User: What surface does this nanobody cover on its target, a Cupin 2 conserved barrel domain protein?

Target: MFYKGEDEGYRQPLAGISQKTLVYGKESLLTEFRLSRGSHLPQHSHPQEQTGYMVSGRMLLSIGSEEFEAERGDSWCIPGGVEHGALILEDSVAVEIFSPIRTDYIP

Starting binder: EVQLLESGGGEVQPGGSLRLSCAASGFSISGYTLSWYRQAPGKQREWVSTILKNGKTYYAESVKGRFTISRDNAKNTLYLQMSSLRAEDTAVYYCAAVNLLAPASEPSLYWGQGTLVTVKP

Predicted structure:
């Protein structure tokens, strides 16, 4: 199934953090995050593996006990159950894939 | 007990300068990413500036070139040097300390009480 990009359909689970599920199948779910500079995502975890890619911007990304400065072109893999969080340094767009799908992200 | 205490706010004429301080107690700032935020009356709190543990700095576009964030780990204090102040800079200024590596079971963000900056018309 193919979907056009649109600016509608985003939800805001945290202040300054907008999220939209772009597409999902049986095994994986693709979501986009729009992240306002100065926003903070405290460490959290979930059972799904999460892979991500920085489309634009800059953030300080925590994975377990390590911190990384992520910018355009960078990618990451967060294994299931691993705590992770972020501090947004510049307005950013990231895309992330969850496998298995996060059913709480199905619109 | 973890505390952040801002000081140095006050009234100033347009074009003037102020230096804000944020003194930390109960923890060492050396392990923290530090930020300034501000909240004008009737508006949402907005980000102003961040300084990383390694000293790297970031600024909101509205303050770039006018404000300078700095940290003195030996004095356990965060600073914001404000110059070329404008009426739109009038706000309560808050410091914040972030431990991005804090486990989900622990606090990761501490806020100060705020200090008022008023730029006269």
């Amino acid at each position: 199934m193919f979907y056009k990009g649109e600016d509608e359909g985003y939800r805001q689970p945290l202040a300054g953090i907008s999220q939209k599920t772009l597409v999902y199948g049986k095994e994986s779910l693709l979501t986009e995050f729009r992240l306002s500079r100065g926003s903070h995502l405290p460490q959290h975890s979930h059972p799904q593996e999460q892979t991500g890619y920085m489309v634009s911007g800059r953030m300080l990304l925590s994975i377990g006990s390590e911190e990384f400065e992520a910018e355009r072109g960078d990618s990451w893999c967060i294994p299931g159950g691993v705590e992770h969080g972020a501090l947004i340094l510049e307005d950013s767009v990231a895309v992330e894939i969850f496998s298995p799908i996060r059913t709480d992200y199905i619109p | 007990e973890v505390q952040l205490l801002e000081s140095g706010g006050g009234e100033v004429q347009p074009g003037g300068s102020l230096r804000l301080s944020c003194a930390a107690s109960g923890f060492s700032i050396s392990g923290y990413t530090l930020s300034w935020y501000r909240q004008a009356p009737g508006k949402q709190r907005e980000w102003v500036s961040t300084i990383l543990k390694n000293g790297k700095t970031y600024y909101a576009e509205s303050v770039k070139g006018r404000f300078t964030i700095s940290r003195d780990n030996a004095k356990n204090t965060l600073y914001l040097q404000m110059s070329s102040l404008r009426a739109e800079d009038t706000a309560v200024y808050y410091c914040a300390a972030v431990n991005l590596l804090a486990p989900a079971s622990e606090p990761s963000l501490y806020w100060g009480q705020g200090t008022l900056v008023t730029v006269k018309p």

Reply: It covers strands and loops where the target's hydrophobic Leu60, Leu87 and Leu89 lie among polar residues, including His40, Arg58, Glu67 and Glu69. Numbering is sequential along each chain, not by an antibody scheme. All structures and binding changes here are computed predictions, not laboratory measurements. Each trial is compared with the reference, the best design so far.

User: The binder's Leu52 in CDR2 grazes target Leu60 and Leu89, and its Pro103 in CDR3 grazes target Glu83. Does L52W+P103Y make it stickier?

Reply: No, it is predicted to be far less sticky. No reliable binding arrangement emerges. The aromatic rings may be too bulky, but neither can be singled out.

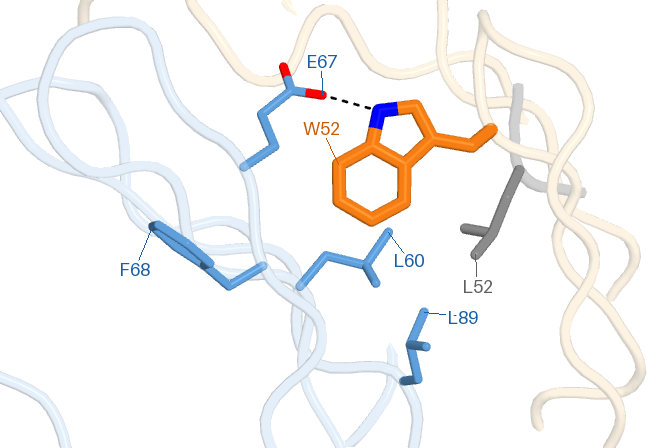
L52W is shown with target Leu60, Glu67, Phe68 and Leu89, the old side chain in gray, the new in orange and the target's residues in blue. These views use one predicted model apiece and draw its polar contacts as dashes; the text counts only contacts that most of the models share.

User: In CDR3, Val98 rests on target His40, while Leu101 lies along target Ser65, Glu66 and Glu67, its backbone hydrogen-bonded to target Gln43. Is V98N+L101Q likely to strengthen binding?

Reply: No, it is expected to weaken it greatly. The binder shifts, with Asn98 against target Leu87 and Gln101 hydrogen-bonded to target Ser62. Trading two hydrophobic side chains for amides may make this loop costlier to bury.

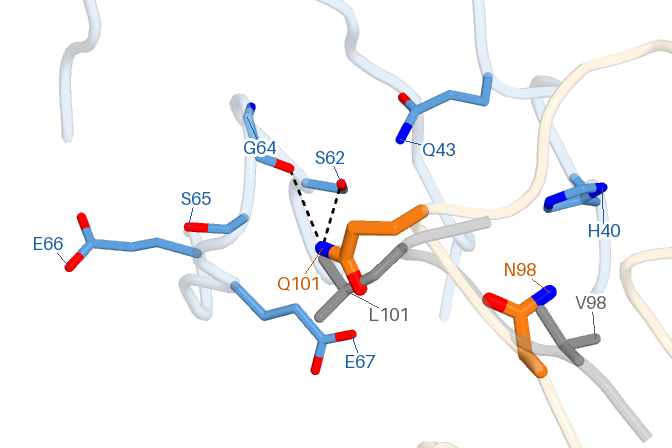
V98N+L101Q is shown with target residues including His40, Gln43, Ser62 and Glu67.

User: Also in CDR3, Ala102 brushes target Gln43 and Glu83, and Ser108 brushes target His40 and Pro42. Tell me whether A102S+S108A gains or loses affinity.

Reply: It loses much of its predicted affinity. Ser102 finds no lasting partner and Ala108 only skims target His40. The backbone hydrogen bonds from binder Leu100 and Ala104 to target Ser62 and Glu83 disappear, suggesting that the loop sits less well.

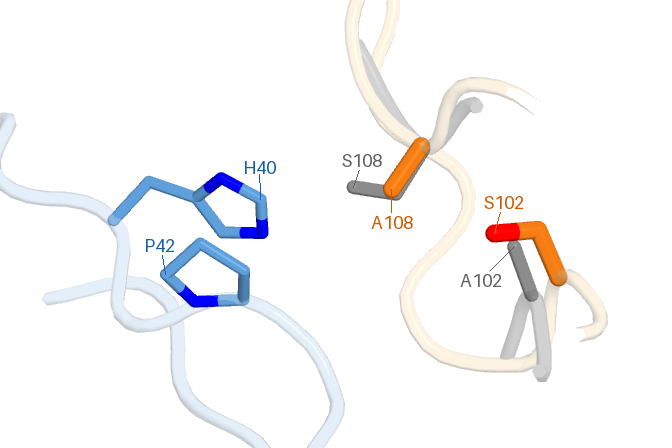
A102S+S108A is shown with target His40 and Pro42.

User: Tyr58 in CDR2 leans on target Arg58 and Leu89 and hydrogen-bonds to target Glu69, while binder Leu101 lines target Ser65 through Glu67. Describe the binding consequence of Y58V+L101T.

Reply: Improvement, as predicted, so this becomes the reference. Val58 sits against target Arg58 and Glu69, and Thr101 against target Ser65. The binder shifts: its Thr33 hydrogen-bonds to target Glu67, and its framework Trp47 moves from target Arg37 onto Arg58 and Leu89. Smaller side chains may let it settle better. The shift alone cannot explain the gain, since V98N+L101Q rearranges these contacts too.

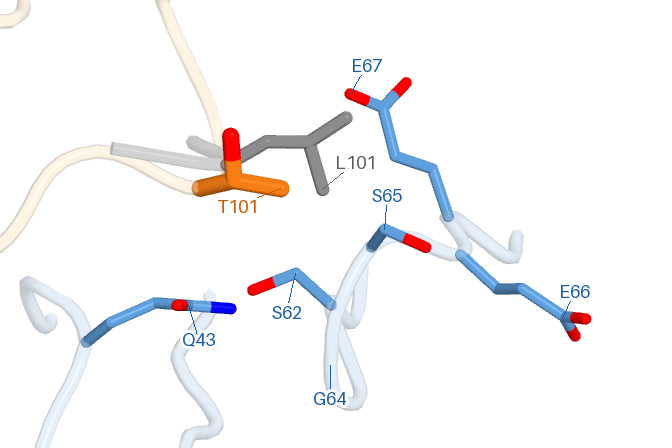
L101T is shown with target residues including Gln43, Ser62, Ser65 and Glu67.

User: Thr33 in CDR1 now bonds to target Glu67. Leu100 in CDR3 presses on target Leu60 and Glu67, its backbone bonded to target Ser62. Does T33F+L100Y make the binder stickier?

Reply: No, far less sticky in the prediction. There is no dependable bound structure. Phenylalanine cannot supply threonine's hydrogen bond, and either ring might crowd the interface.

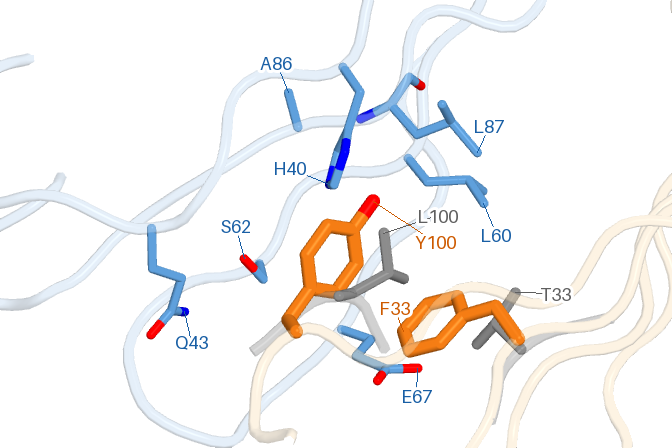
T33F+L100Y is laid onto the earlier design's pose, near target Leu60, Ser62, Glu67 and Leu87.

User: Is L100N alone, replacing that leucine against target Leu60 and Glu67, likely to strengthen binding?

Reply: No, modelled binding is much weaker. Asn100 hydrogen-bonds to target His40, but binder Lys53 loses its salt bridge to target Glu67, and binder Val58 and Thr101 leave target Arg58 and Ser65. The leucine probably acts as a hydrophobic anchor that a small amide cannot replace.

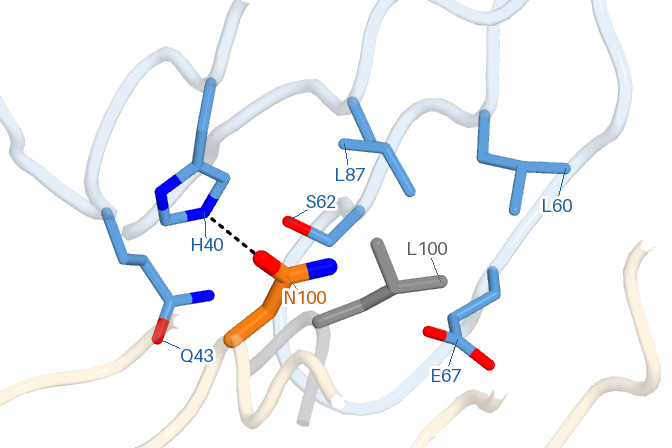
L100N is shown with target residues including His40, Leu60 and Glu67.

User: Binder Leu52 and Leu100 both rest on target Leu60. Does L52R+L100Y gain or lose affinity?

Reply: It loses predicted affinity heavily. No trustworthy placement emerges, as in the other trial containing Tyr100. That casts suspicion on the tyrosine, although a charge beside target Leu60 could also hurt.

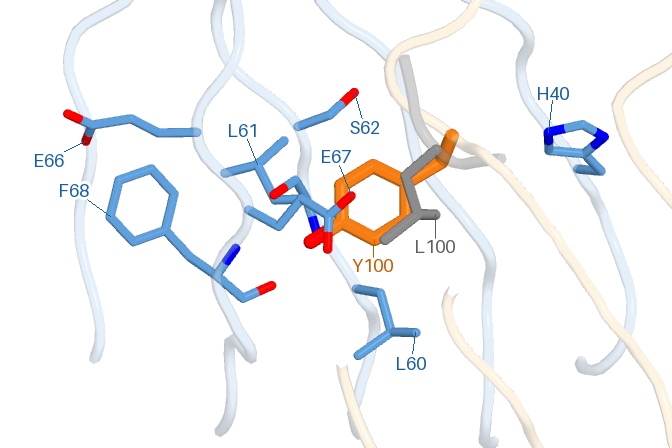
L100Y is laid onto the earlier design's pose, near target His40, Leu60, Ser62 and Glu67.

User: Binder Val58 contacts target Arg58 and Glu69, while Ser105 in CDR3 has no consistent partner. What does V58Y+S105D do to binding?

Reply: Decline, and the predicted drop is large. Tyr58 meets target Leu60 and Glu69, Asp105 stays unengaged, and binder Thr33 loses its bond to target Glu67. The ring may unsettle the fit, though this trial cannot separate it from the added charge.

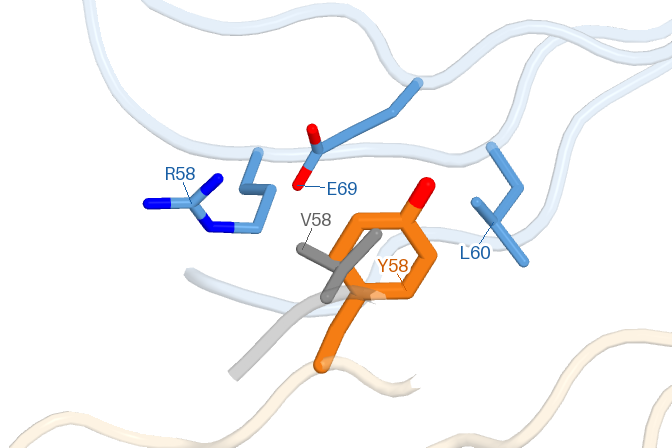
V58Y is shown with target Arg58, Leu60 and Glu69.

User: In CDR3, Thr101 touches target Ser65 and Ala104 touches target Pro42. Does T101Y+A104W make the binder stickier?

Reply: No, it is computed to be less sticky. Tyr101 reaches target Gln43 and Ser62 and hydrogen-bonds to target Glu67, while Trp104 covers target Leu14 and Pro42. However, binder Thr33 and Lys53 lose their polar links to that glutamate, so the new contacts may displace more useful ones.

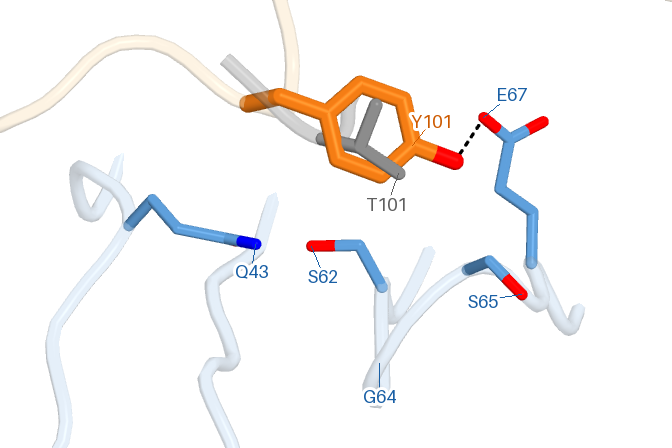
T101Y is shown with target residues including Gln43, Ser62, Ser65 and Glu67.

User: Thr50 in CDR2 sits against target Leu60. Is T50L likely to strengthen binding?

Reply: Yes, stronger binding is predicted, and T50L joins Y58V+L101T in the reference. Leu50 lies against target Leu89, binder Thr33 picks up target Leu60, and binder Lys56 forms a salt bridge with target Glu69. A longer, nonpolar side chain plausibly suits this leucine-rich patch.

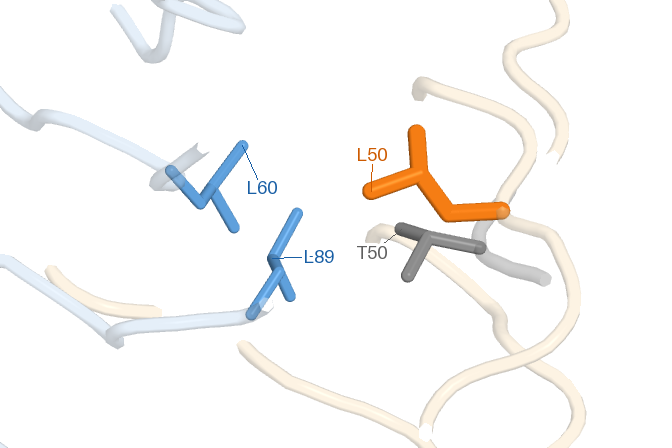
T50L is shown with target Leu60 and Leu89.

User: Binder Thr101 still touches target Ser65. Tell me whether T101S gains or loses affinity.

Reply: Neither; predicted affinity is about the same, so the reference keeps threonine. Ser101 hydrogen-bonds to the backbone of target Gly64. Either small hydroxyl side chain seems to suit this target loop.

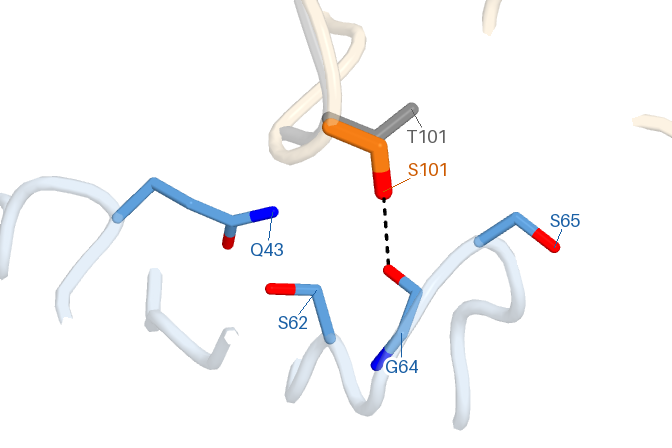
T101S is shown with target Gln43, Ser62, Gly64 and Ser65.

User: With binder Leu50 on target Leu89 and binder Thr101 on target Ser65, what word describes the effect of L50V+T101Q?

Reply: Decline, in modelled binding. Val50 touches target Leu60 and Leu89, and Gln101 touches target Gln43 and Ser65, but binder Thr33, Val58 and Leu100 each give up some packing. Valine's shorter reach or glutamine's extra length could be responsible.

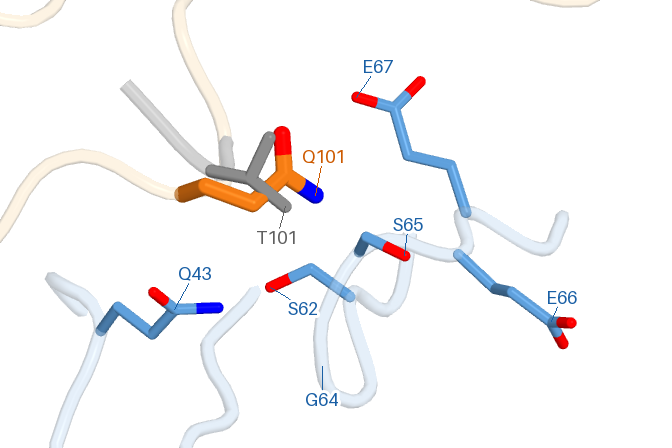
T101Q is shown with target residues including Gln43, Ser62, Ser65 and Glu67.

User: Binder Val58 remains against target Arg58 and Glu69. Does V58Y by itself make this reference stickier?

Reply: No, it is predicted to be far less sticky. Tyr58 regains its starting contacts, including the hydrogen bond to target Glu69, while the backbone of binder Leu100 bonds to target Gln43 and Ser62 instead of Glu67. These contacts do not readily explain the loss. Still, the result suggests that valine contributes to the earlier gain from Y58V+L101T.

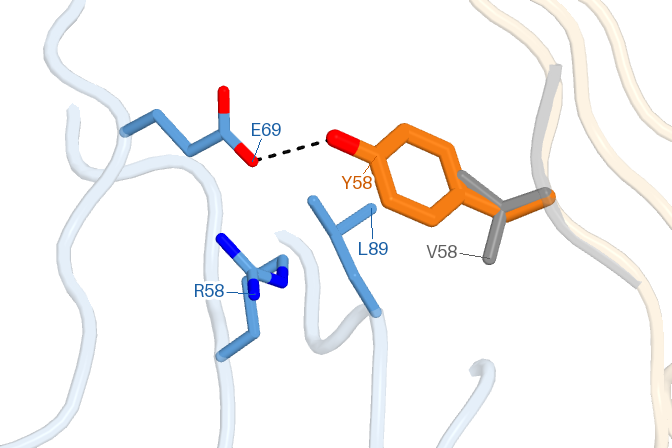
V58Y is shown with target Arg58, Glu69 and Leu89, the old binder laid onto the new pose.

User: Tyr59 in CDR2 only grazes target Arg58. Is Y59F likely to strengthen binding?

Reply: No, it is expected to be neutral, and the reference stands. Phe59 makes the same glancing contact, so the hydroxyl probably adds little.

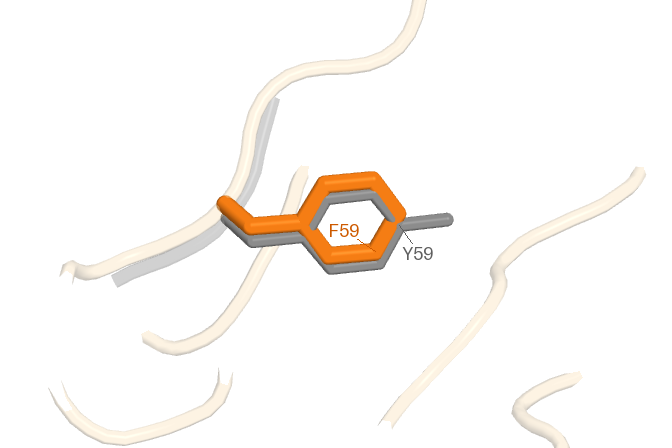
Y59F is shown with no target residue close enough to draw.

User: In CDR3, Pro107 has no stable target contact, and Ser108 now hydrogen-bonds to target His40. Does P107N+S108T gain or lose affinity?

Reply: Neither; computed affinity is essentially unchanged, and the pair is not kept. Thr108 disengages, while Asn107 bonds to target His40 through both backbone and side chain, perhaps compensating.

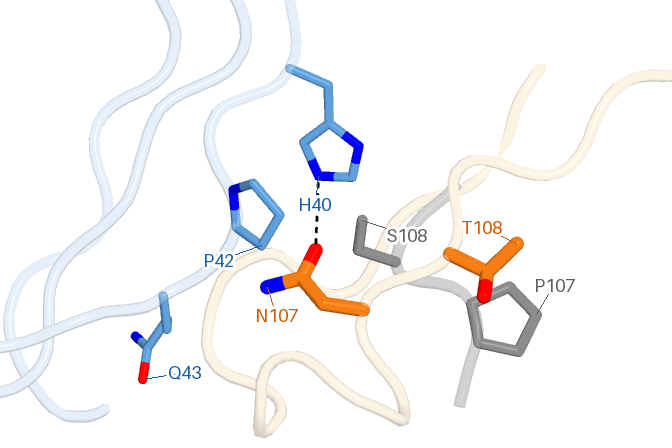
P107N+S108T is shown with target His40, Pro42 and Gln43, the old binder laid onto the new pose.

User: Binder Leu52 now just skims target Leu60, and binder Ser108 bonds to target His40. Describe the consequence of L52I+S108T.

Reply: None, to judge by predicted binding, so the reference stays. Ile52 fits against target Leu60, Glu67 and Glu69, and Thr108 rests on target His40 without the hydrogen bond. Added packing may offset that loss, or both may matter little.

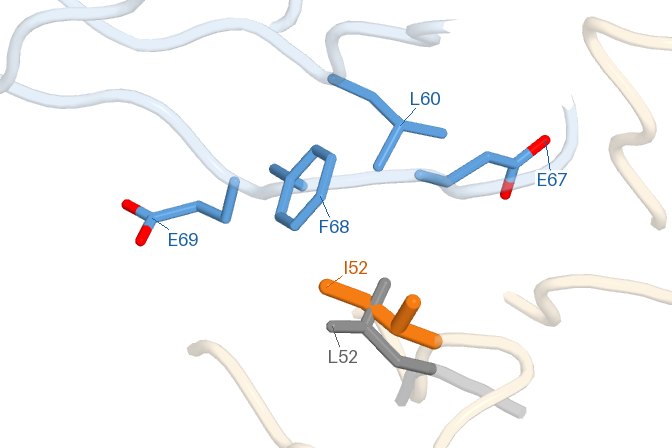
L52I is shown with target Leu60, Glu67, Phe68 and Glu69.

User: Which design is best overall?

Reply: The one carrying T50L+Y58V+L101T, which is predicted to bind better than the start and has a confidently modelled interface.

Its sequence: EVQLLESGGGEVQPGGSLRLSCAASGFSISGYTLSWYRQAPGKQREWVSLILKNGKTVYAESVKGRFTISRDNAKNTLYLQMSSLRAEDTAVYYCAAVNLTAPASEPSLYWGQGTLVTVKP

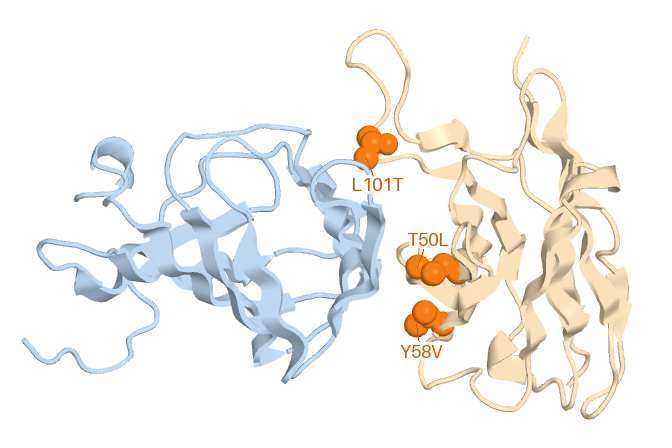
The whole final complex is shown with the target in pale blue, the binder in pale orange and the side chains changed by T50L+Y58V+L101T as orange spheres.

User: What does this target want from a binder?

Reply: The predictions favor hydrophobic cover for its leucine patch. Binder Leu100 lies over target Leu60, Ala86 and Leu87, while binder Leu50 and Trp47 meet target Leu89. Polar links surround them: binder Thr33 to target Glu67, binder Lys56 to target Glu69, and an apparently replaceable one from binder Ser108 to target His40.

On the binder, they also favor compact valine at 58 and threonine or serine at 101, and tolerate phenylalanine at 59. The clearest things to avoid are asparagine at 100 and tyrosine at 58, each unfavorable despite making a hydrogen bond. Aromatic rings at 33, 52, 100, 101, 103 or 104, arginine at 52, glutamine at 101 and the A102S+S108A pair also warrant caution, though that evidence comes only from combined substitutions.